Reading a nanobody interface with a Bradyrhizobium zinc-finger protein

The starting design is a nanobody that sits against a strand-and-loop surface of a ubiquitin-hydrolase Zn-finger-containing protein from Bradyrhizobium (possibly just one domain of it). Every structure here is computed, and every statement about binding is inferred from those models rather than measured.

Target: MRSVGEAPMKSERDGINPAVKPSGTGCVDCMASGRWWFHLRRCAACGYIGCCDSSPNQHASKHYAATGHPVITSFEPGEHWFYDYRTEQPFAGPKLHPPHAHPPEQPVPGPAGAVPSNWQTLIRG

Starting nanobody: QVQLVESGGGLVQAGGSLRLSCAVSGRIYGNDNMGWFRQAPGKEREFVATIMSFIGRTLYADSVKGRFTISRDTAKNMVFLQMNSLKIEDTALYYCAVQLARGISSVIDDKDYNYWGQGTQVTVSS

In silico complex, binder last:
Amino acid sequence: MRSVGEAPMKSERDGINPAVKPSGTGCVDCMASGRWWFHLRRCAACGYIGCCDSSPNQHASKHYAATGHPVITSFEPGEHWFYDYRTEQPFAGPKLHPPHAHPPEQPVPGPAGAVPSNWQTLIRG
Amino acid sequence: QVQLVESGGGLVQAGGSLRLSCAVSGRIYGNDNMGWFRQAPGKEREFVATIMSFIGRTLYADSVKGRFTISRDTAKNMVFLQMNSLKIEDTALYYCAVQLARGISSVIDDKDYNYWGQGTQVTVSS
């Protein structure tokens, strides 16, 4: 657990590549395995799109564990934040290569057809 | 809009425990952050703890780490602050606050929180 009062660490060298495009509009590993996601995160280093920690599979955090890429940003329409897994704090990051979010008409949770009817009881708190 | 009502404050002896509750009504989104701040007389309002719902993690001020626990009941739309091992220095008016996930640059700065309750008084006696 990170202590409050430390200055937020911010570095463009440190896990942010503004030129890299997002991998697509949905969670890569959910789509590959027939699973579903609640909200989406974008790895700021490589553009990997993975599902959030409230999702059953938590692919964004697994991506951090596997790659060490420390910074994610929201891929949800209307959300503007970066999060650094190492400092455990959000920060205001630079603009990344568009798109900045999945299409607003895309279902949440998604993908269409894979979301169980009782999904609200399955999201993690 | 969004309304917050704190409860559970009171008078407690040093070393004791108290649980604060915050009932949240109105429209909130699942990614919005919920936190607690406090203000002692003559001092600036200071961060206590937050559930960073946008990332699913918690953060605590150093002064309360290990003694306070923030939690959430999403079904009841409530946030709690369990306060153990209370010290005289914990005496303050405690506020519940909501931060919208639209533009987050800090979770510890009270000016970045959008909605606030009226506060509940916690008084720790020796």
């Amino acid at each position: 657990m990170r202590s409050v009062g430390e200055a937020p660490m911010k570095s463009e060298r440190d896990g942010i590549n503004p030129a890299v495009k997002p991998s697509g509009t949905g969670c890569v590993d959910c789509m590959a395995s027939g699973r579903w996601w609640f909200h989406l995160r974008r790895c700021a280093a490589c553009g990997y799109i993975g599902c959030c920690d409230s999702s059953p599979n938590q692919h964004a955090s697994k991506h951090y564990a596997a790659t060490g890429h420390p910074v994610i940003t929201s891929f949800e329409p209307g959300e503007h934040w970066f999060y650094d897994y190492r400092t455990e704090q959000p920060f205001a990051g630079p603009k990344l290569h568009p798109p900045h979010a999945h299409p607003p008409e895309q279902p949440v949770p998604g993908p269409a057809g894979a979301v169980p009817s009782n999904w609200q009881t399955l999201i993690r708190g | 809009q969004v309304q917050l009502v704190e409860s559970g404050g009171g008078l407690v002896q040093a070393g004791g425990s108290l649980r604060l509750s915050c009932a949240v009504s109105g429209r909130i989104y699942g990614n919005d952050n919920m936190g607690w701040f406090r203000q002692a007389p003559g001092k600036e309002r200071e961060f206590v703890a937050t559930i960073m719902s946008f990332i699913g993690r918690t953060l605590y001020a150093d002064s309360v780490k290990g003694r306070f626990t923030i939690s959430r009941d999403t079904a009841k739309n409530m946030v709690f602050l369990q306060m153990n091992s209370l010290k005289i220095e914990d005496t303050a008016l405690y506020y519940c606050a909501v931060q919208l996930a639209r533009g987050i640059s800090s979770v510890i700065d009270d000016k970045d929180y959008n909605y606030w309750g009226q506060g509940t008084q916690v008084t720790v006696s020796s």

Numbering runs sequentially along each chain, not by an antibody scheme. In CDR2, F54 and I55 lie against the target's W81 and Y83, F54 hydrogen-bonds through backbone to target R41, and R57 forms a salt bridge with target D53. In CDR1, N31 hydrogen-bonds to the target's H39 and E79. CDR3 rests on target E79, W81 and P90, with I104 bonded backbone to backbone with target H80. All mutations below are in the nanobody.

1. G30Y with G103R is predicted to stabilize the complex. In CDR1, G30 has no lasting contact, whereas tyrosine reaches the target's F38, S54 and I123 and hydrogen-bonds to that serine. Neighbouring Y29 also engages target E79. In CDR3, G103 only brushes target H80, and arginine finds no consistent partner. The new aromatic surface is the likelier source of the gain, though the mutations are not tested separately. Both carry forward.

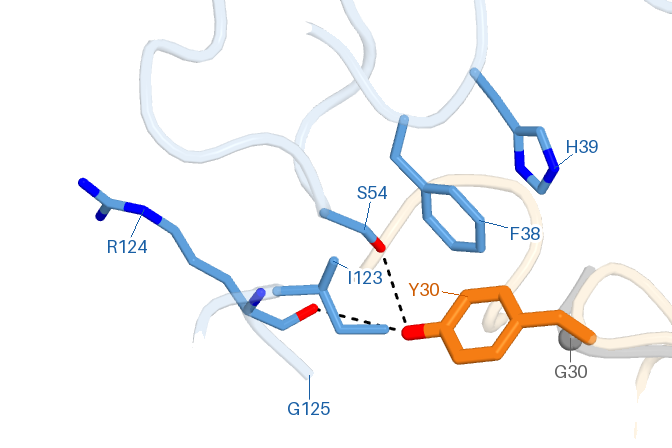
G30Y near target F38, S54 and I123, with the old side chain gray, the new one orange and target residues blue. The close-ups each come from a single predicted structure, whose polar contacts are dashed; only those that persist from model to model count as bonds in the text.

2. F54W with S105V is predicted to destabilize the complex severely. F54 normally lies against target W81 and P90, while S105 in CDR3 skims target P90, F91 and A92. This candidate has no reliable modelled placement, so there are no new contacts to read. Tryptophan may be too bulky, but either mutation could be responsible, and neither is kept.

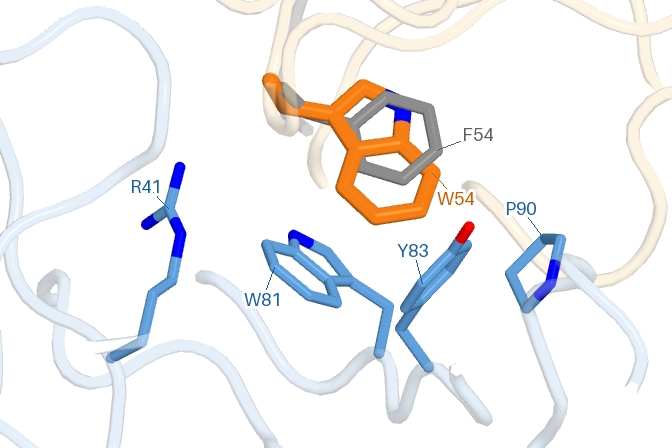
F54W beside target R41, W81, Y83 and P90.

3. For N31F with I108L, the prediction is a strongly destabilized complex. Phenylalanine cannot replace the hydrogen bonds from N31 to target H39 and E79, and it makes no persistent contact of its own. Position 108 in CDR3 grazes target Q89 with either residue. The nanobody shifts, separating Y29 from target E79 and Y30 from target I123. Losing the polar anchor is the more plausible cause, and the pair is dropped.

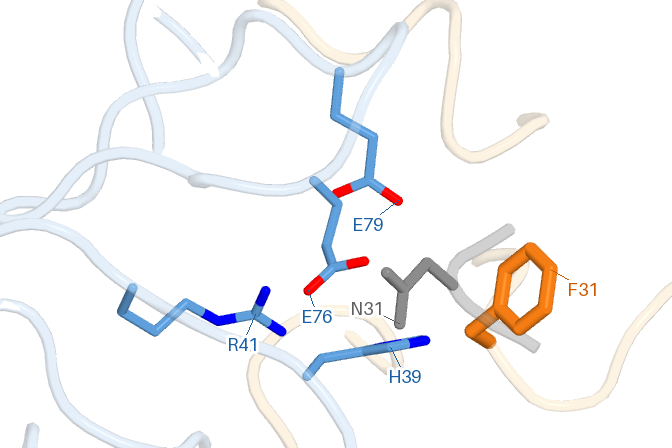
N31F among target H39, R41, E76 and E79.

4. A101H is predicted to stabilize the complex. Both residues at this CDR3 position touch target E79, but histidine offers a larger, polar surface that may suit a glutamate better. R103 now rests against target H80 and Y30 hydrogen-bonds to target H39, while the Y29 contacts with target E79 and the Y30 contact with target I123 disappear. The benefit may therefore be partly indirect. H101 joins the best design so far.

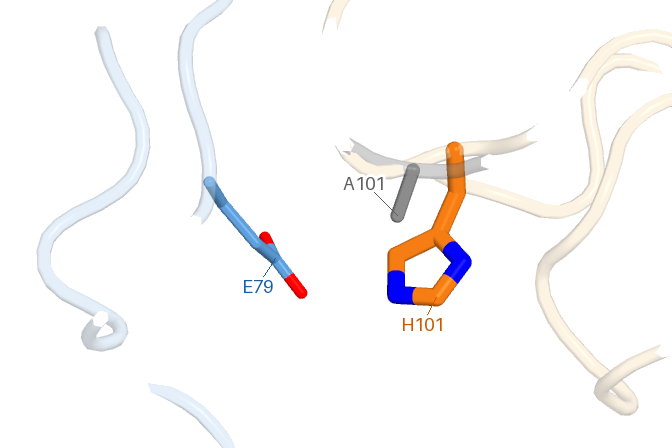
A101H next to target E79.

5. Combining Y30L and I104P is predicted to destabilize the complex sharply. Leucine removes the ring that meets target F38 and the hydroxyl available to target H39. I104 covers target W81 and P90 and pairs with the backbone of target H80, and proline has no amide hydrogen to donate to such a pairing. No dependable binding arrangement emerges, so these explanations remain inferences. Neither mutation stays.

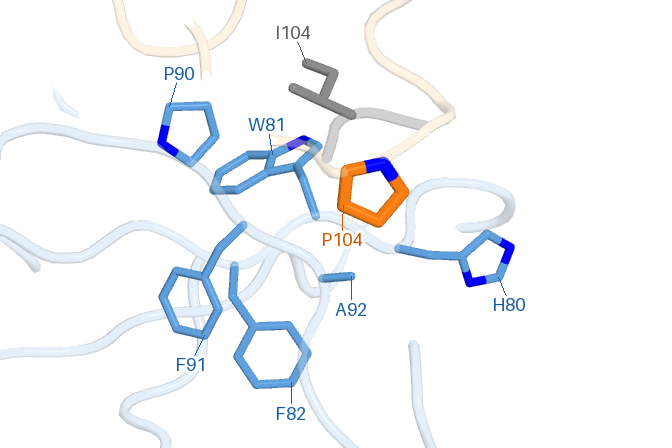
I104P near target H80, W81, P90 and F91.

6. S105V with S106N is predicted to leave the complex greatly destabilized. Both serines touch the target only lightly, around its P90. Valine settles against target A92, while asparagine has no regular partner. N31 regains a hydrogen bond to target E79, but R103 loses its contact with target H80 and I104 its backbone bond there. A new hydrophobic contact seems poor compensation for disturbing CDR3, and the candidate is discarded.

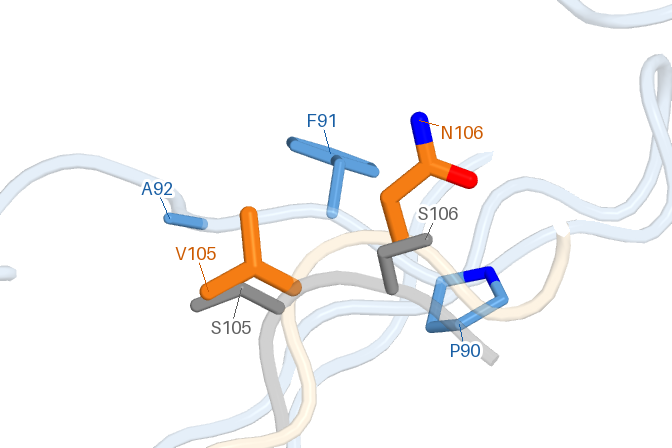
S105V and S106N beside target P90, F91 and A92.

7. On its own, S105I is predicted to destabilize the complex heavily. Like serine, isoleucine only skims target P90 and F91, yet R102 and I104 both lose their backbone bonds to target H80, and R103 loses its contact with it too. A branched side chain here probably distorts the loop, which would also fit the valine candidates. S105 stays.

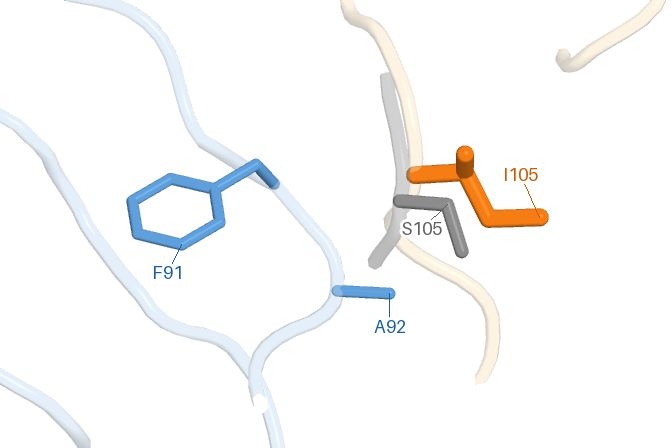
S105I near target F91 and A92.

8. Together, N31D and G56V are predicted to stabilize the complex. By now N31 only brushes target E79. Aspartate restores a hydrogen bond to target H39, although it brings a negative charge close to E79. In CDR2, valine replaces a glycine with no lasting contacts and nestles against the target's D53, S54 and G125. Y30 gives up target H39, returns to target I123 and hydrogen-bonds to the backbone of target R124. Either mutation could drive the gain, and both enter the best design so far.

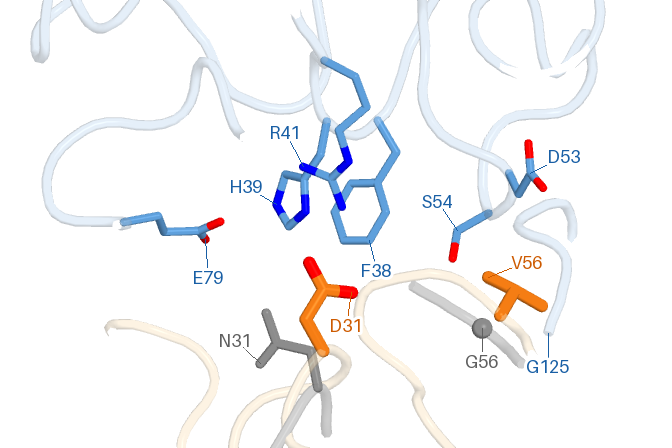
N31D and G56V among target H39, D53, S54, E79 and G125.

9. A large predicted destabilization of the complex follows D31N with F54Y. Asparagine gives up the bond to target H39. Tyrosine keeps the backbone bond to target R41 and the contact with target W81, but loses target P90. Y30 moves from target I123 and R124 back to H39, and I104 loses its bond to target H80. With so much changing, the blame cannot be divided, and both mutations are left behind.

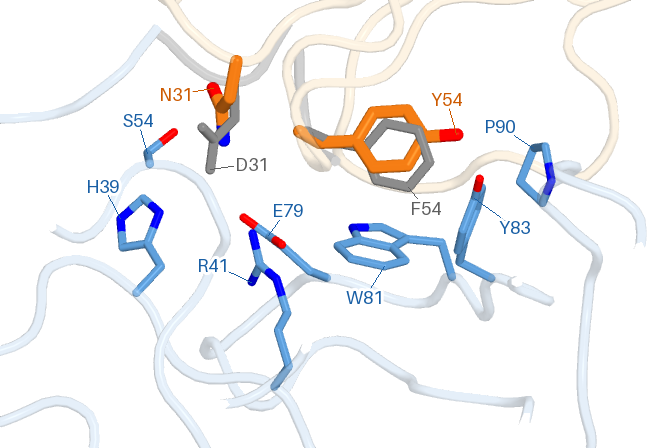
F54Y and D31N near target H39, R41, E79, W81 and P90.

10. F54S with R102L is predicted to destabilize the complex by a wide margin. Serine retains target R41 and W81 but no longer reaches target P90, which the nanobody's M52 now touches. L102 keeps the backbone bond that arginine makes to target H80. Removing the aromatic ring looks the likelier problem, though that is not isolated. The pair is set aside.

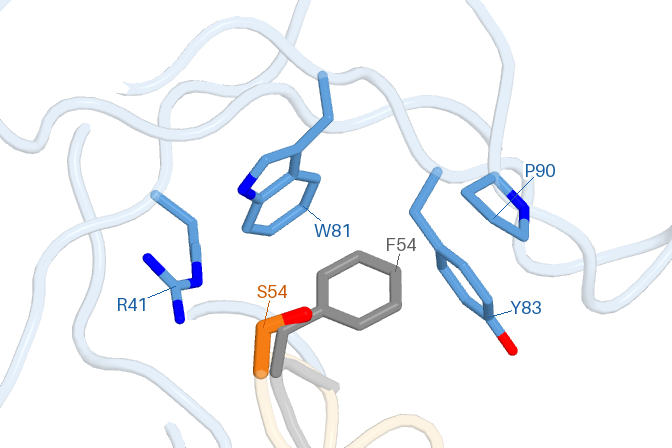
F54S beside target R41, W81, Y83 and P90.

11. With I55G and S105A, the complex is predicted to be badly destabilized. Glycine removes the side chain lying against target Y83 and may loosen CDR2, while alanine removes the serine hydroxyl near target F91 and A92. The model cannot place this candidate with any certainty, so the cause remains open. Neither mutation is retained.

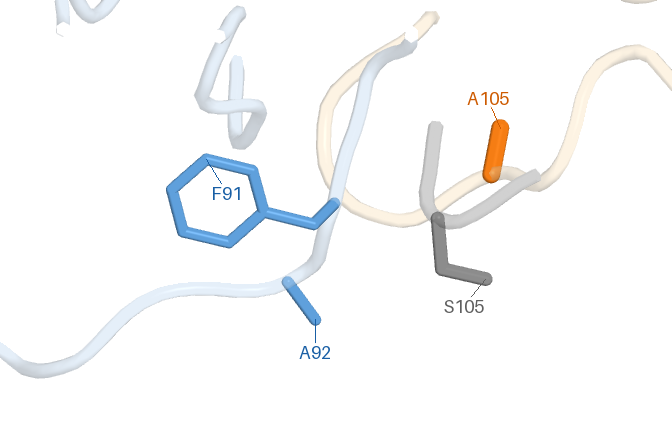
S105A near target F91 and A92, with the variant laid onto the earlier design's pose.

12. R102Y leaves the predicted stability of the complex about the same. Both residues bond to target H80 through the backbone, which probably explains why such different side chains are interchangeable. The best design so far keeps arginine.

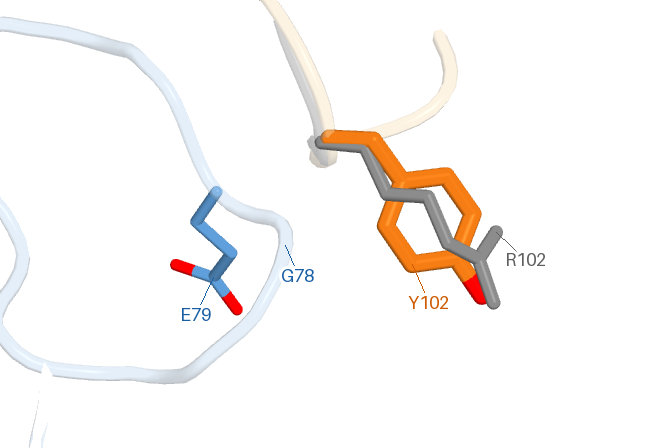
R102Y beside target G78 and E79.

13. R57H is predicted to destabilize the complex substantially. Histidine touches target E88 instead of forming the salt bridge to target D53. Being shorter and mostly neutral, it appears unable to stand in for arginine, which stays.

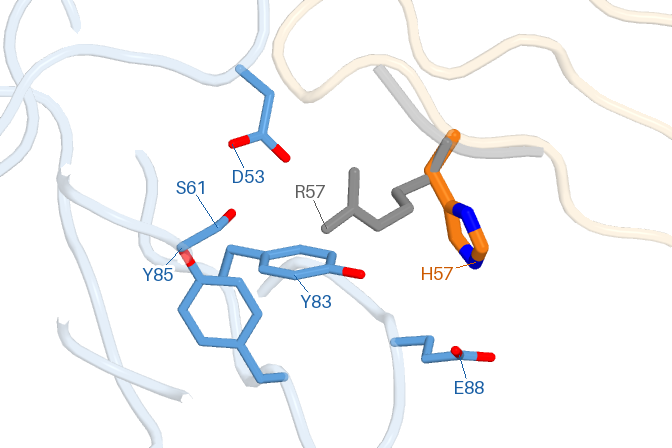
R57H among target D53, Y83, Y85 and E88.

14. R57D is predicted to destabilize the complex drastically. It puts a negative charge where arginine pairs with target D53, and no trustworthy bound arrangement is found. Repulsion may contribute, but the histidine result suggests that losing the salt bridge is already costly. Arginine is kept.

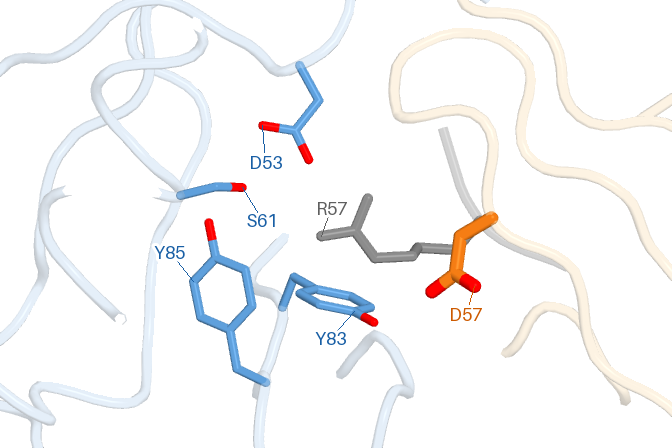
R57D near target D53, S61, Y83 and Y85, with the variant laid onto the earlier design's pose.

15. F54I is predicted to destabilize the complex, plainly though not severely. Isoleucine preserves the bond to target R41 and the contact with target W81, and H101 gains a backbone hydrogen bond to that tryptophan. However, target P90 is lost, as it is with tyrosine and serine. Hydrophobicity alone seems insufficient, and the shape of phenylalanine probably matters. F54 remains.

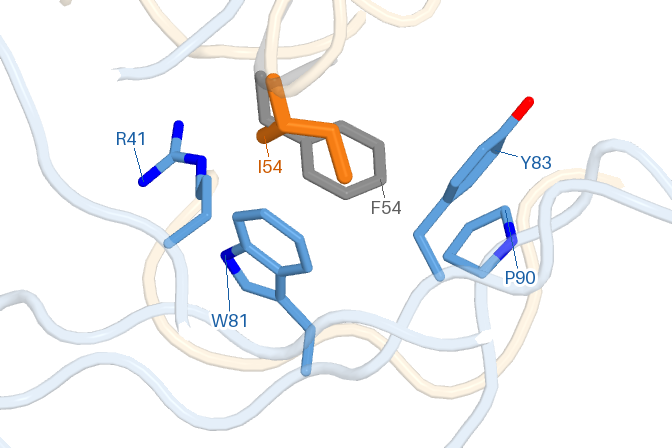
F54I beside target R41, W81, Y83 and P90.

The best design overall is candidate 8, carrying G30Y, N31D, G56V, A101H and G103R. Its interface is modelled with confidence, and its complex is predicted to be far more stable than the starting one.

Final nanobody: QVQLVESGGGLVQAGGSLRLSCAVSGRIYYDDNMGWFRQAPGKEREFVATIMSFIVRTLYADSVKGRFTISRDTAKNMVFLQMNSLKIEDTALYYCAVQLHRRISSVIDDKDYNYWGQGTQVTVSS

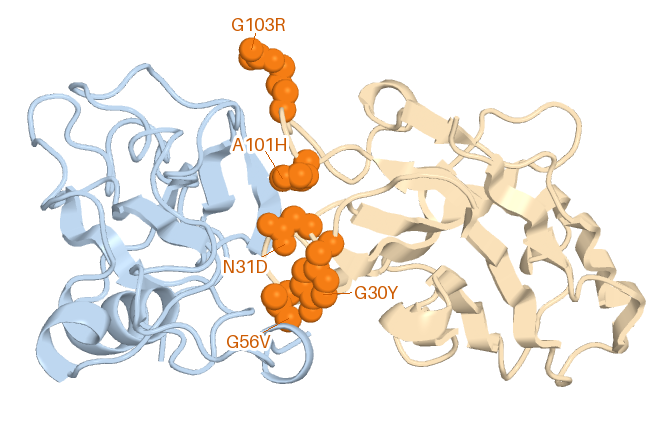
The final complex, with the target pale blue, the nanobody pale orange and side chains that differ from the start as orange spheres.

For this target, the predictions favor a hydrophobic centre: phenylalanine at nanobody position 54 and isoleucine at 104 on target W81 and P90, with isoleucine at 55 against target Y83. They favor arginine at 57 for target D53, histidine at 101 against target E79, and a CDR3 backbone that stays paired with target H80, although the side chain at 102 can vary. On evidence from paired mutations, they also favor tyrosine at 30 against target F38 and I123, a small hydrogen-bonding residue such as aspartate at 31 for target H39, and valine at 56 beside target D53, S54 and G125. They argue against replacing F54, removing the positive charge at 57, or putting a branched hydrophobic residue at 105, where even a lightly contacting serine appears to matter for the loop's fit.